Mutating a minibinder against a Desulfallaceae helix-turn-helix protein

The binder covers a mostly helical surface on a helix-turn-helix protein from Desulfallaceae. A short loop leads into a helix bearing leucine, tryptophan, valine and arginine side chains, with more hydrophobic residues nearby. The binder, 87 residues long, meets this surface mainly through its first and third helices.

Target sequence: MRDLGGVVIRARKNKQWSQRKLAQVTGLSRSFINDIERGRSTGTLRTWVTLARALGFSLDEIFLGKR

Starting binder: MSEEEFEKFVDEADKAVEELSKSNITDEEALLKFGAKLLKKLFEKFPDKKVRKIAYNYFMYVLSNQYGIDESKIEEIFKEHLYEYLQ

In silico complex, binder last:
Amino acid sequence: MRDLGGVVIRARKNKQWSQRKLAQVTGLSRSFINDIERGRSTGTLRTWVTLARALGFSLDEIFLGKR
Amino acid sequence: MSEEEFEKFVDEADKAVEELSKSNITDEEALLKFGAKLLKKLFEKFPDKKVRKIAYNYFMYVLSNQYGIDESKIEEIFKEHLYEYLQ
Repeated sequence: MRDLGGVVIRARKNKQWSQRKLAQVTGLSRSFINDIERGRSTGTLRTWVTLARALGFSLDEIFLGKR
Repeated sequence: MSEEEFEKFVDEADKAVEELSKSNITDEEALLKFGAKLLKKLFEKFPDKKVRKIAYNYFMYVLSNQYGIDESKIEEIFKEHLYEYLQ
């Protein structure tokens, strides 16, 4: 199974953003972002689109992983 | 596809996953077949190959991550039931 939470963590840290900053940009709660990053929530497709737009990663990349 | 059409696709995909959750199907094979049926409906509504790929992989992610189903089993059932759309 792909580590989608890890993708979010790495992308957020590359921007030098806190979880709080990501929450401000996306409108998602900080606690929900933490749940996503720790793998405690699967998230909806809407969640992942929102994160991808804010952090600049591709939906193809996160779901497909390598292939 | 337009941004408006993409937004509608995202909403419809999330509704489909919600339907899967509400099904309360406990038999793994039956659950996967129902998932394939829902995904087929999305493919019929949204013929764009890019969004079909997104929908396919999102369903794979949900079924493997949330339901704990082995990806090879999901792929087996999905390829069998969605063959004409996966080319």

None of these binders has been made or tested, and all structures and binding effects are computed predictions.

The first design changes A to V at position 13 and K to R at position 50 of the binder, where the old residues only graze target L45 and D60, respectively. In the prediction, the pair seems favorable to binding. V13 now rests against L45, and R50 forms a salt bridge with D60. Either the added hydrophobic contact or the charge pairing could be responsible, and both mutations are carried forward.

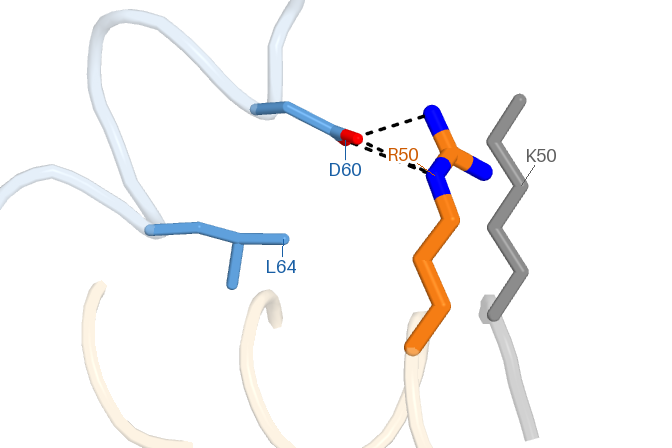
K to R at position 50 near target D60 and L64, with the old side chain gray, the new one orange and target residues blue. The close-ups each come from a single predicted structure, whose polar contacts are dashed; the text follows the consensus of the predictions, so the two can differ.

Next come I to W at position 54, Y to N at 58, M to Q at 60 and Q to A at 66. Binder I54 and Y58 both contact target L45 and F63, and Y58 also hydrogen bonds to the target backbone. M60 has no lasting contact, and Q66 brushes target T42. Predicted affinity worsens against the best design so far. W54 reaches target L59 and D60, but both it and N58 lose L45. Uncovering that leucine may be the cost, though no mutation is isolated.

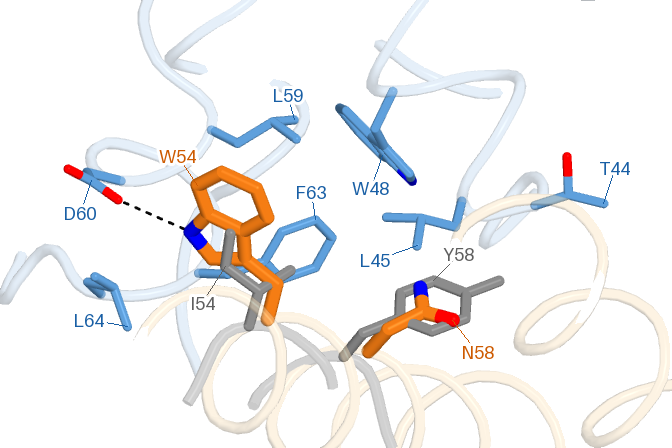
I to W at position 54 and Y to N at 58, near target L45, L59, D60 and F63.

Binder D14 lies against target T44 and L45 and hydrogen bonds to the backbone of L45 and R46. With D to E at position 14, modelled binding goes down sharply. E14 bonds to T44 and the R46 backbone but loses L45, and other binder contacts slip too. Aspartate probably caps the exposed backbone NH groups at the start of the target helix, a fit that glutamate's extra carbon would disturb.

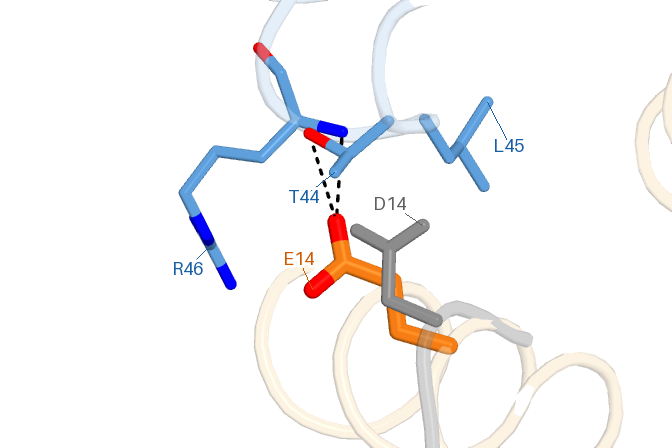
D to E at position 14, near target T44, L45 and R46.

Binder Y61 touches target L4, T42, W48 and F63 and hydrogen bonds to the T42 backbone. There is reason to expect that Y to F at position 61 makes binding neither stronger nor weaker. F61 loses the bond, keeps the packing and adds target M1, suggesting that the ring matters more than the hydroxyl. A tie leaves the best design so far unchanged.

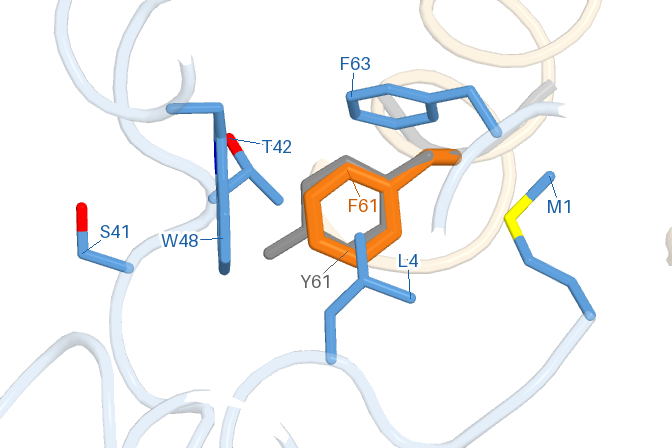
Y to F at position 61, near target L4, T42, W48 and F63.

N to E at position 65 replaces a hydrogen bond partner of target T42. Computed binding is flat against the best design so far. E65 contacts target M1 instead, and binder Y61 also loses its bond to T42. Binder Q66 gains one, which may compensate.

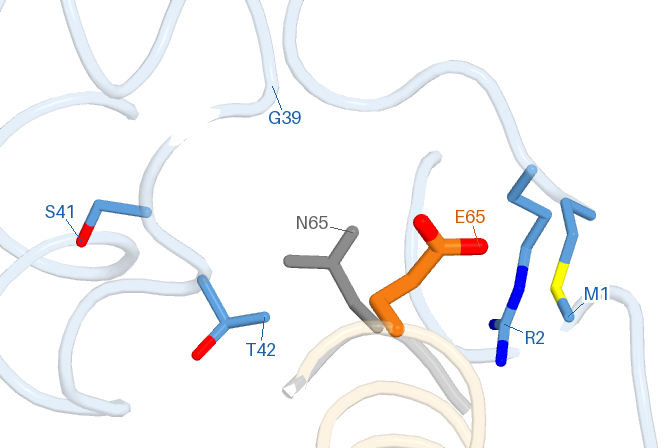
N to E at position 65, near target M1, R2 and T42.

Binder D11 forms a salt bridge with target R46. In the model, D to N at position 11 seems inconsequential for binding. N11 still hydrogen bonds to R46, so a neutral polar partner appears sufficient.

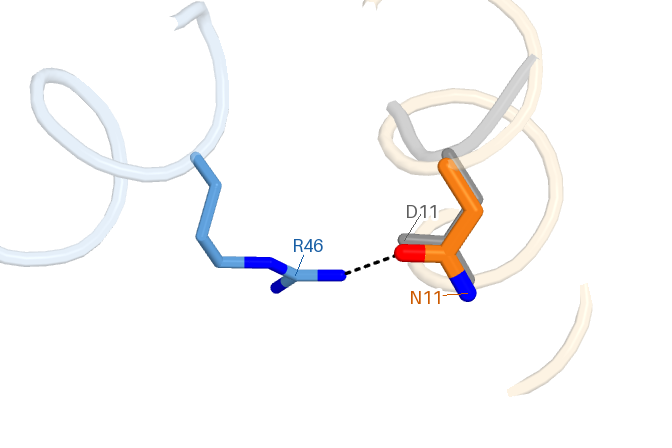
D to N at position 11, near target R46.

The next mutation is Q to I at position 66, where glutamine lightly touches target T42. Predicted affinity worsens. I66 sits more closely against T42, but binder Y61 loses its bond there and binder I54 leaves target F63. A side chain branched so near the backbone may shift the binder's third helix.

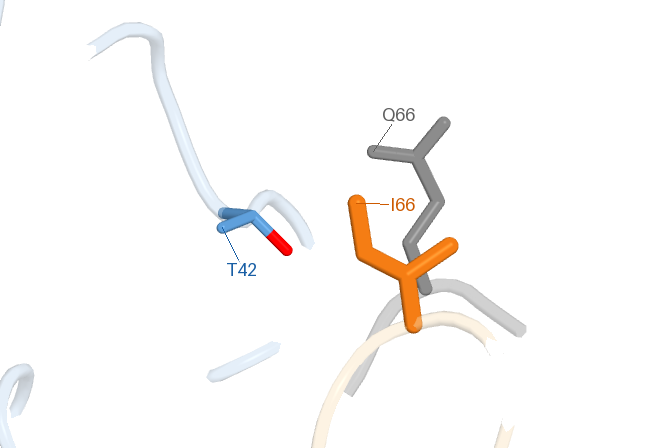
Q to I at position 66, near target T42.

Another design combines D to E at position 14, K to L at 53, E to L at 71 and E to D at 75. Binder D14 bonds to the backbone of target L45 and R46, K53 contacts target L64, E71 grazes target M1 and R2, and E75 has no stable partner. Modelled binding goes down. L53 keeps the L64 contact and L71 settles against M1, but E14 again loses L45. Given its effect alone, E14 is the likeliest cause.

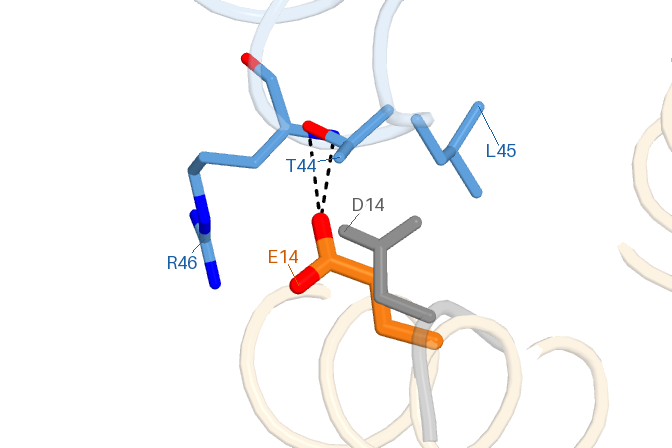
D to E at position 14 in the combined design, near target T44, L45 and R46.

V to E at position 10 and D to W at 14 replace the valine lying against target L45, R46 and V49 and the backbone-bonding aspartate. The pair is expected to make binding far weaker. E10 gains a salt bridge to R46 but loses V49, W14 touches only target T44, and binder E7 loses its salt bridges. Removing the helix cap and putting a charge beside hydrophobic residues could both contribute.

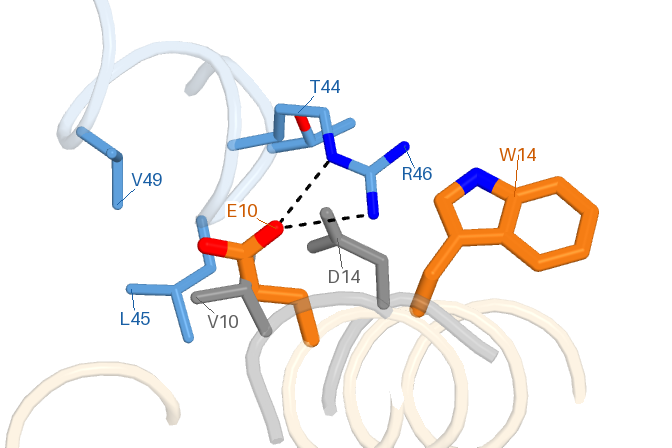
V to E at position 10 and D to W at 14, near target T44, L45, R46 and V49.

D to E at position 11 lengthens a salt bridge partner of target R46, and comes with E to Y at 75, which has no regular target contact. Predicted binding is level with the best design so far. E11 only skims R46 and Y75 finds no partner, again suggesting that this salt bridge is dispensable.

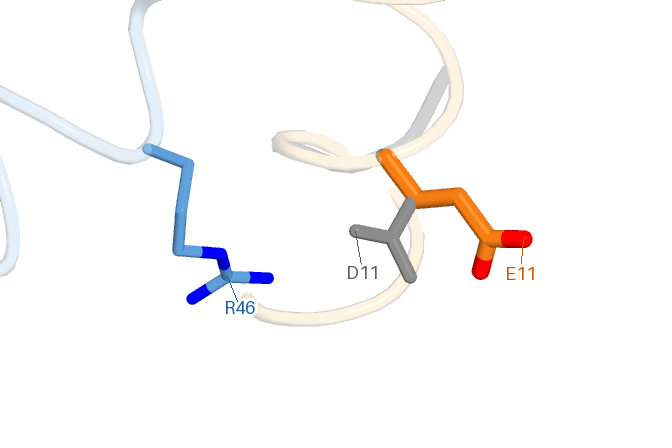
D to E at position 11, near target R46.

Binder Y56, on the third helix, makes no sustained contact with the target. In the prediction, Y to A at position 56 seems favorable to binding. A56 makes none either, while binder K53 loses target L64 and binder I54 loses target L45. The contacts do not explain the gain. A56 joins V13 and R50 in the best design so far.

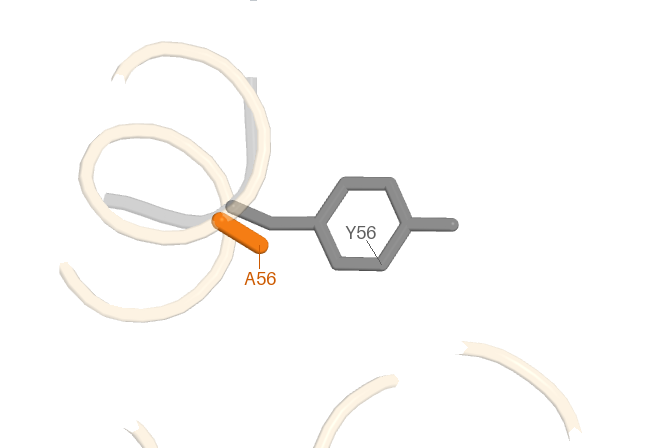
Y to A at position 56, with no target residue near enough to draw.

E to D at position 7 shortens an acid that forms salt bridges with target R46 and R53. Computed affinity is maintained. D7 keeps both bridges, probably because the flexible arginines accommodate either length.

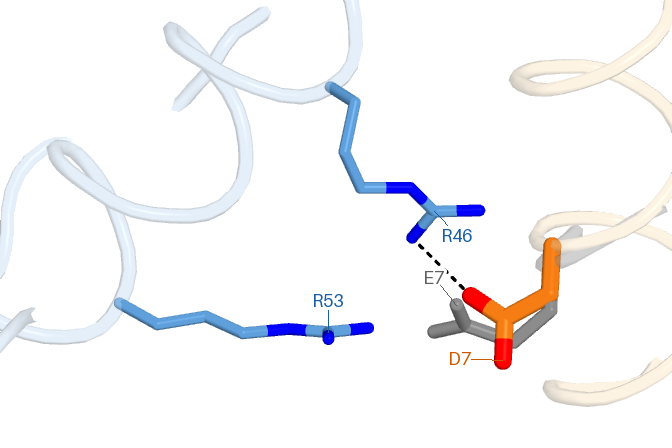
E to D at position 7, near target R46 and R53.

With A56 in place, binder Y61 touches target M1, L4 and T42 and bonds to the T42 backbone. When Y to F at position 61 is repeated here, modelled binding stays put. F61 trades M1 and the bond for target W48 and F63, apparently an even exchange.

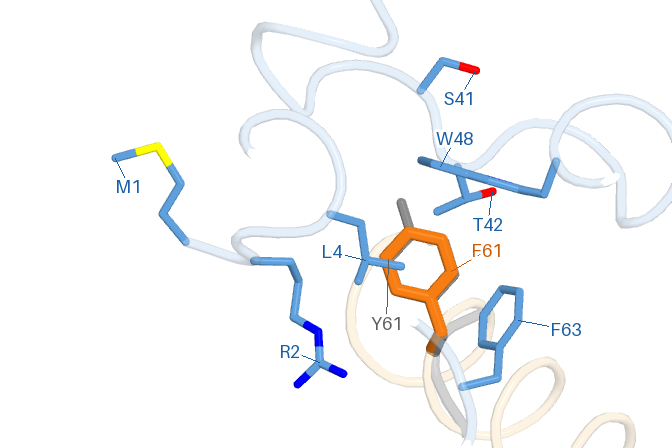
Y to F at position 61, near target M1, L4, T42, W48 and F63.

N to K at position 65 replaces the asparagine bonded to target T42. Binding is expected to be neither stronger nor weaker. K65 lies against T42 without the bond, which therefore looks optional.

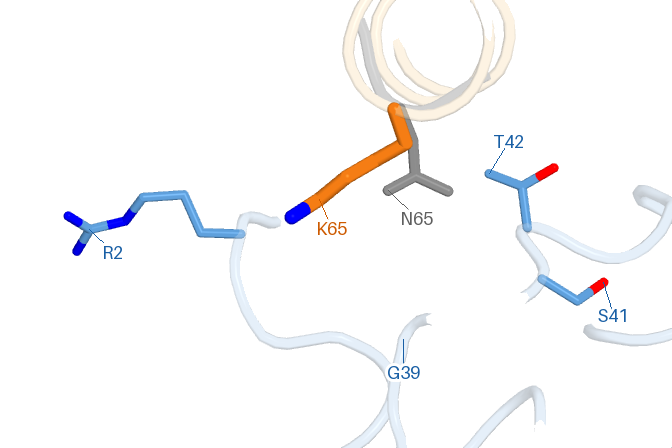
N to K at position 65, near target R2, S41 and T42.

Q to L at position 66 alters the residue that brushes target T42. Predicted binding is flat against the best design so far. L66 touches T42 just as lightly. Leucine suits helices better than isoleucine, so the earlier loss here may reflect shape more than hydrophobicity.

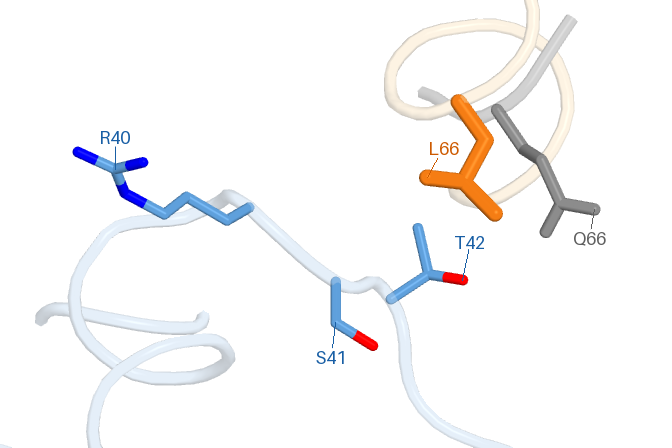
Q to L at position 66, near target R40, S41 and T42.

The next design combines N to A at position 57, Y to F at both 58 and 61, and N to K at 65. All the old residues hydrogen bond to the target: N57 to the F63 backbone, Y58 to the G43 and L45 backbone, and Y61 and N65 to T42. In the model, the set seems favorable to binding. Those bonds disappear, but A57 contacts target F63, F58 covers target T44, L45 and F63, and F61 meets target L4, T42 and W48. Binder K65 and Q66 lie against T42, and I54 moves from F63 back to L45. Nonpolar side chains may avoid the cost of stripping water from polar groups. F61 and K65 are each neutral alone, which points to A57, F58 or a joint effect. All four are carried forward.

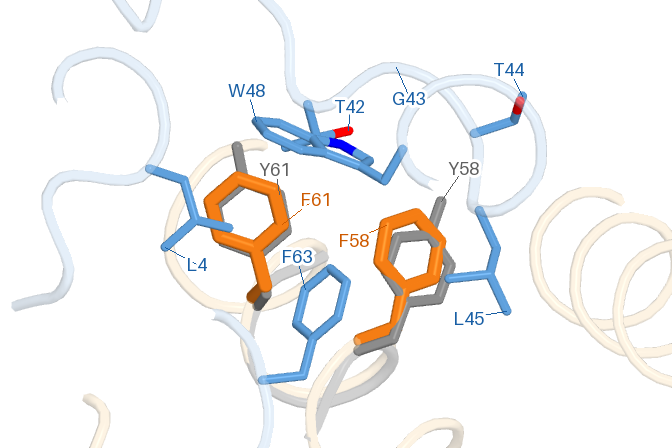
Y to F at positions 58 and 61, near target L4, T42, L45, W48 and F63.

F to N at position 9 and Q to N at 66 replace a ring resting on target L45 and a glutamine now hydrogen bonded to target T42. Predicted affinity worsens. N9 loses steady contact, and N66 hardly reaches T42. Both may be too short, but their effects cannot be separated.

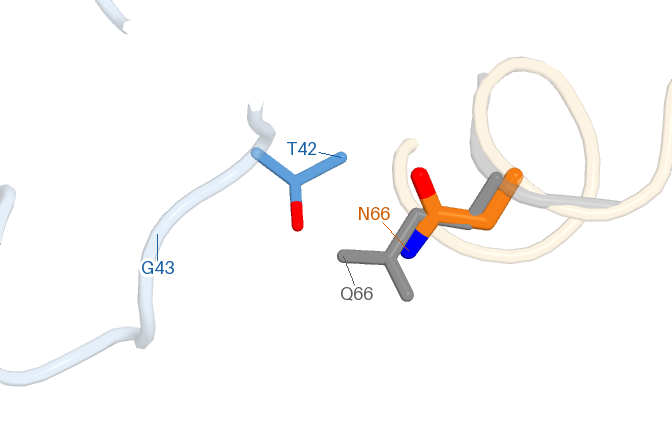
Q to N at position 66, near target T42 and G43.

The best design overall carries V13, R50, A56, A57, F58, F61 and K65. It is predicted to bind far better than the start, and its interface is modelled with confidence.

Final binder: MSEEEFEKFVDEVDKAVEELSKSNITDEEALLKFGAKLLKKLFEKFPDKRVRKIAAAFFMFVLSKQYGIDESKIEEIFKEHLYEYLQ

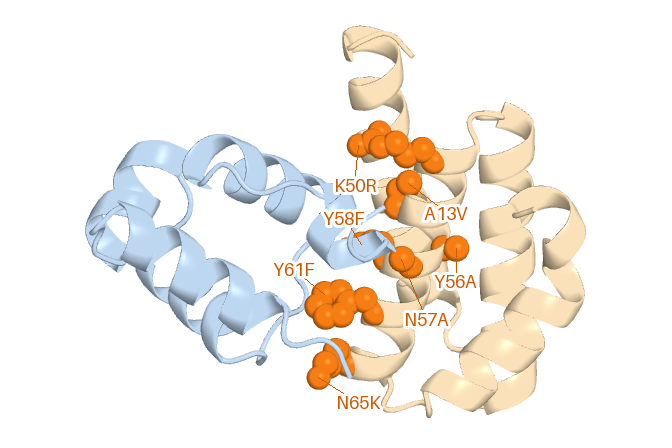
The final complex, with the target pale blue, the binder pale orange and the mutated side chains as orange spheres.

The predictions favor a binder that surrounds target L45 with hydrophobic side chains, here F9, V10, V13, I54 and F58, and places an aromatic ring at position 61 against target L4, T42 and W48. The clearest polar preference is for aspartate at position 14, bonded to the backbone of target L45 and R46. Either acid serves at position 7 opposite the target's arginines, and binder R50 pairs with target D60, though its benefit is not separated from that of V13.

Binder positions 11 and 65 tolerate the polar replacements tried, the hydroxyls at 58 and 61 appear unnecessary, and alanine is favored over tyrosine at 56. The predictions argue against a longer side chain at 14 or isoleucine at 66 and, less directly, against polar replacements in the hydrophobic cluster around target L45.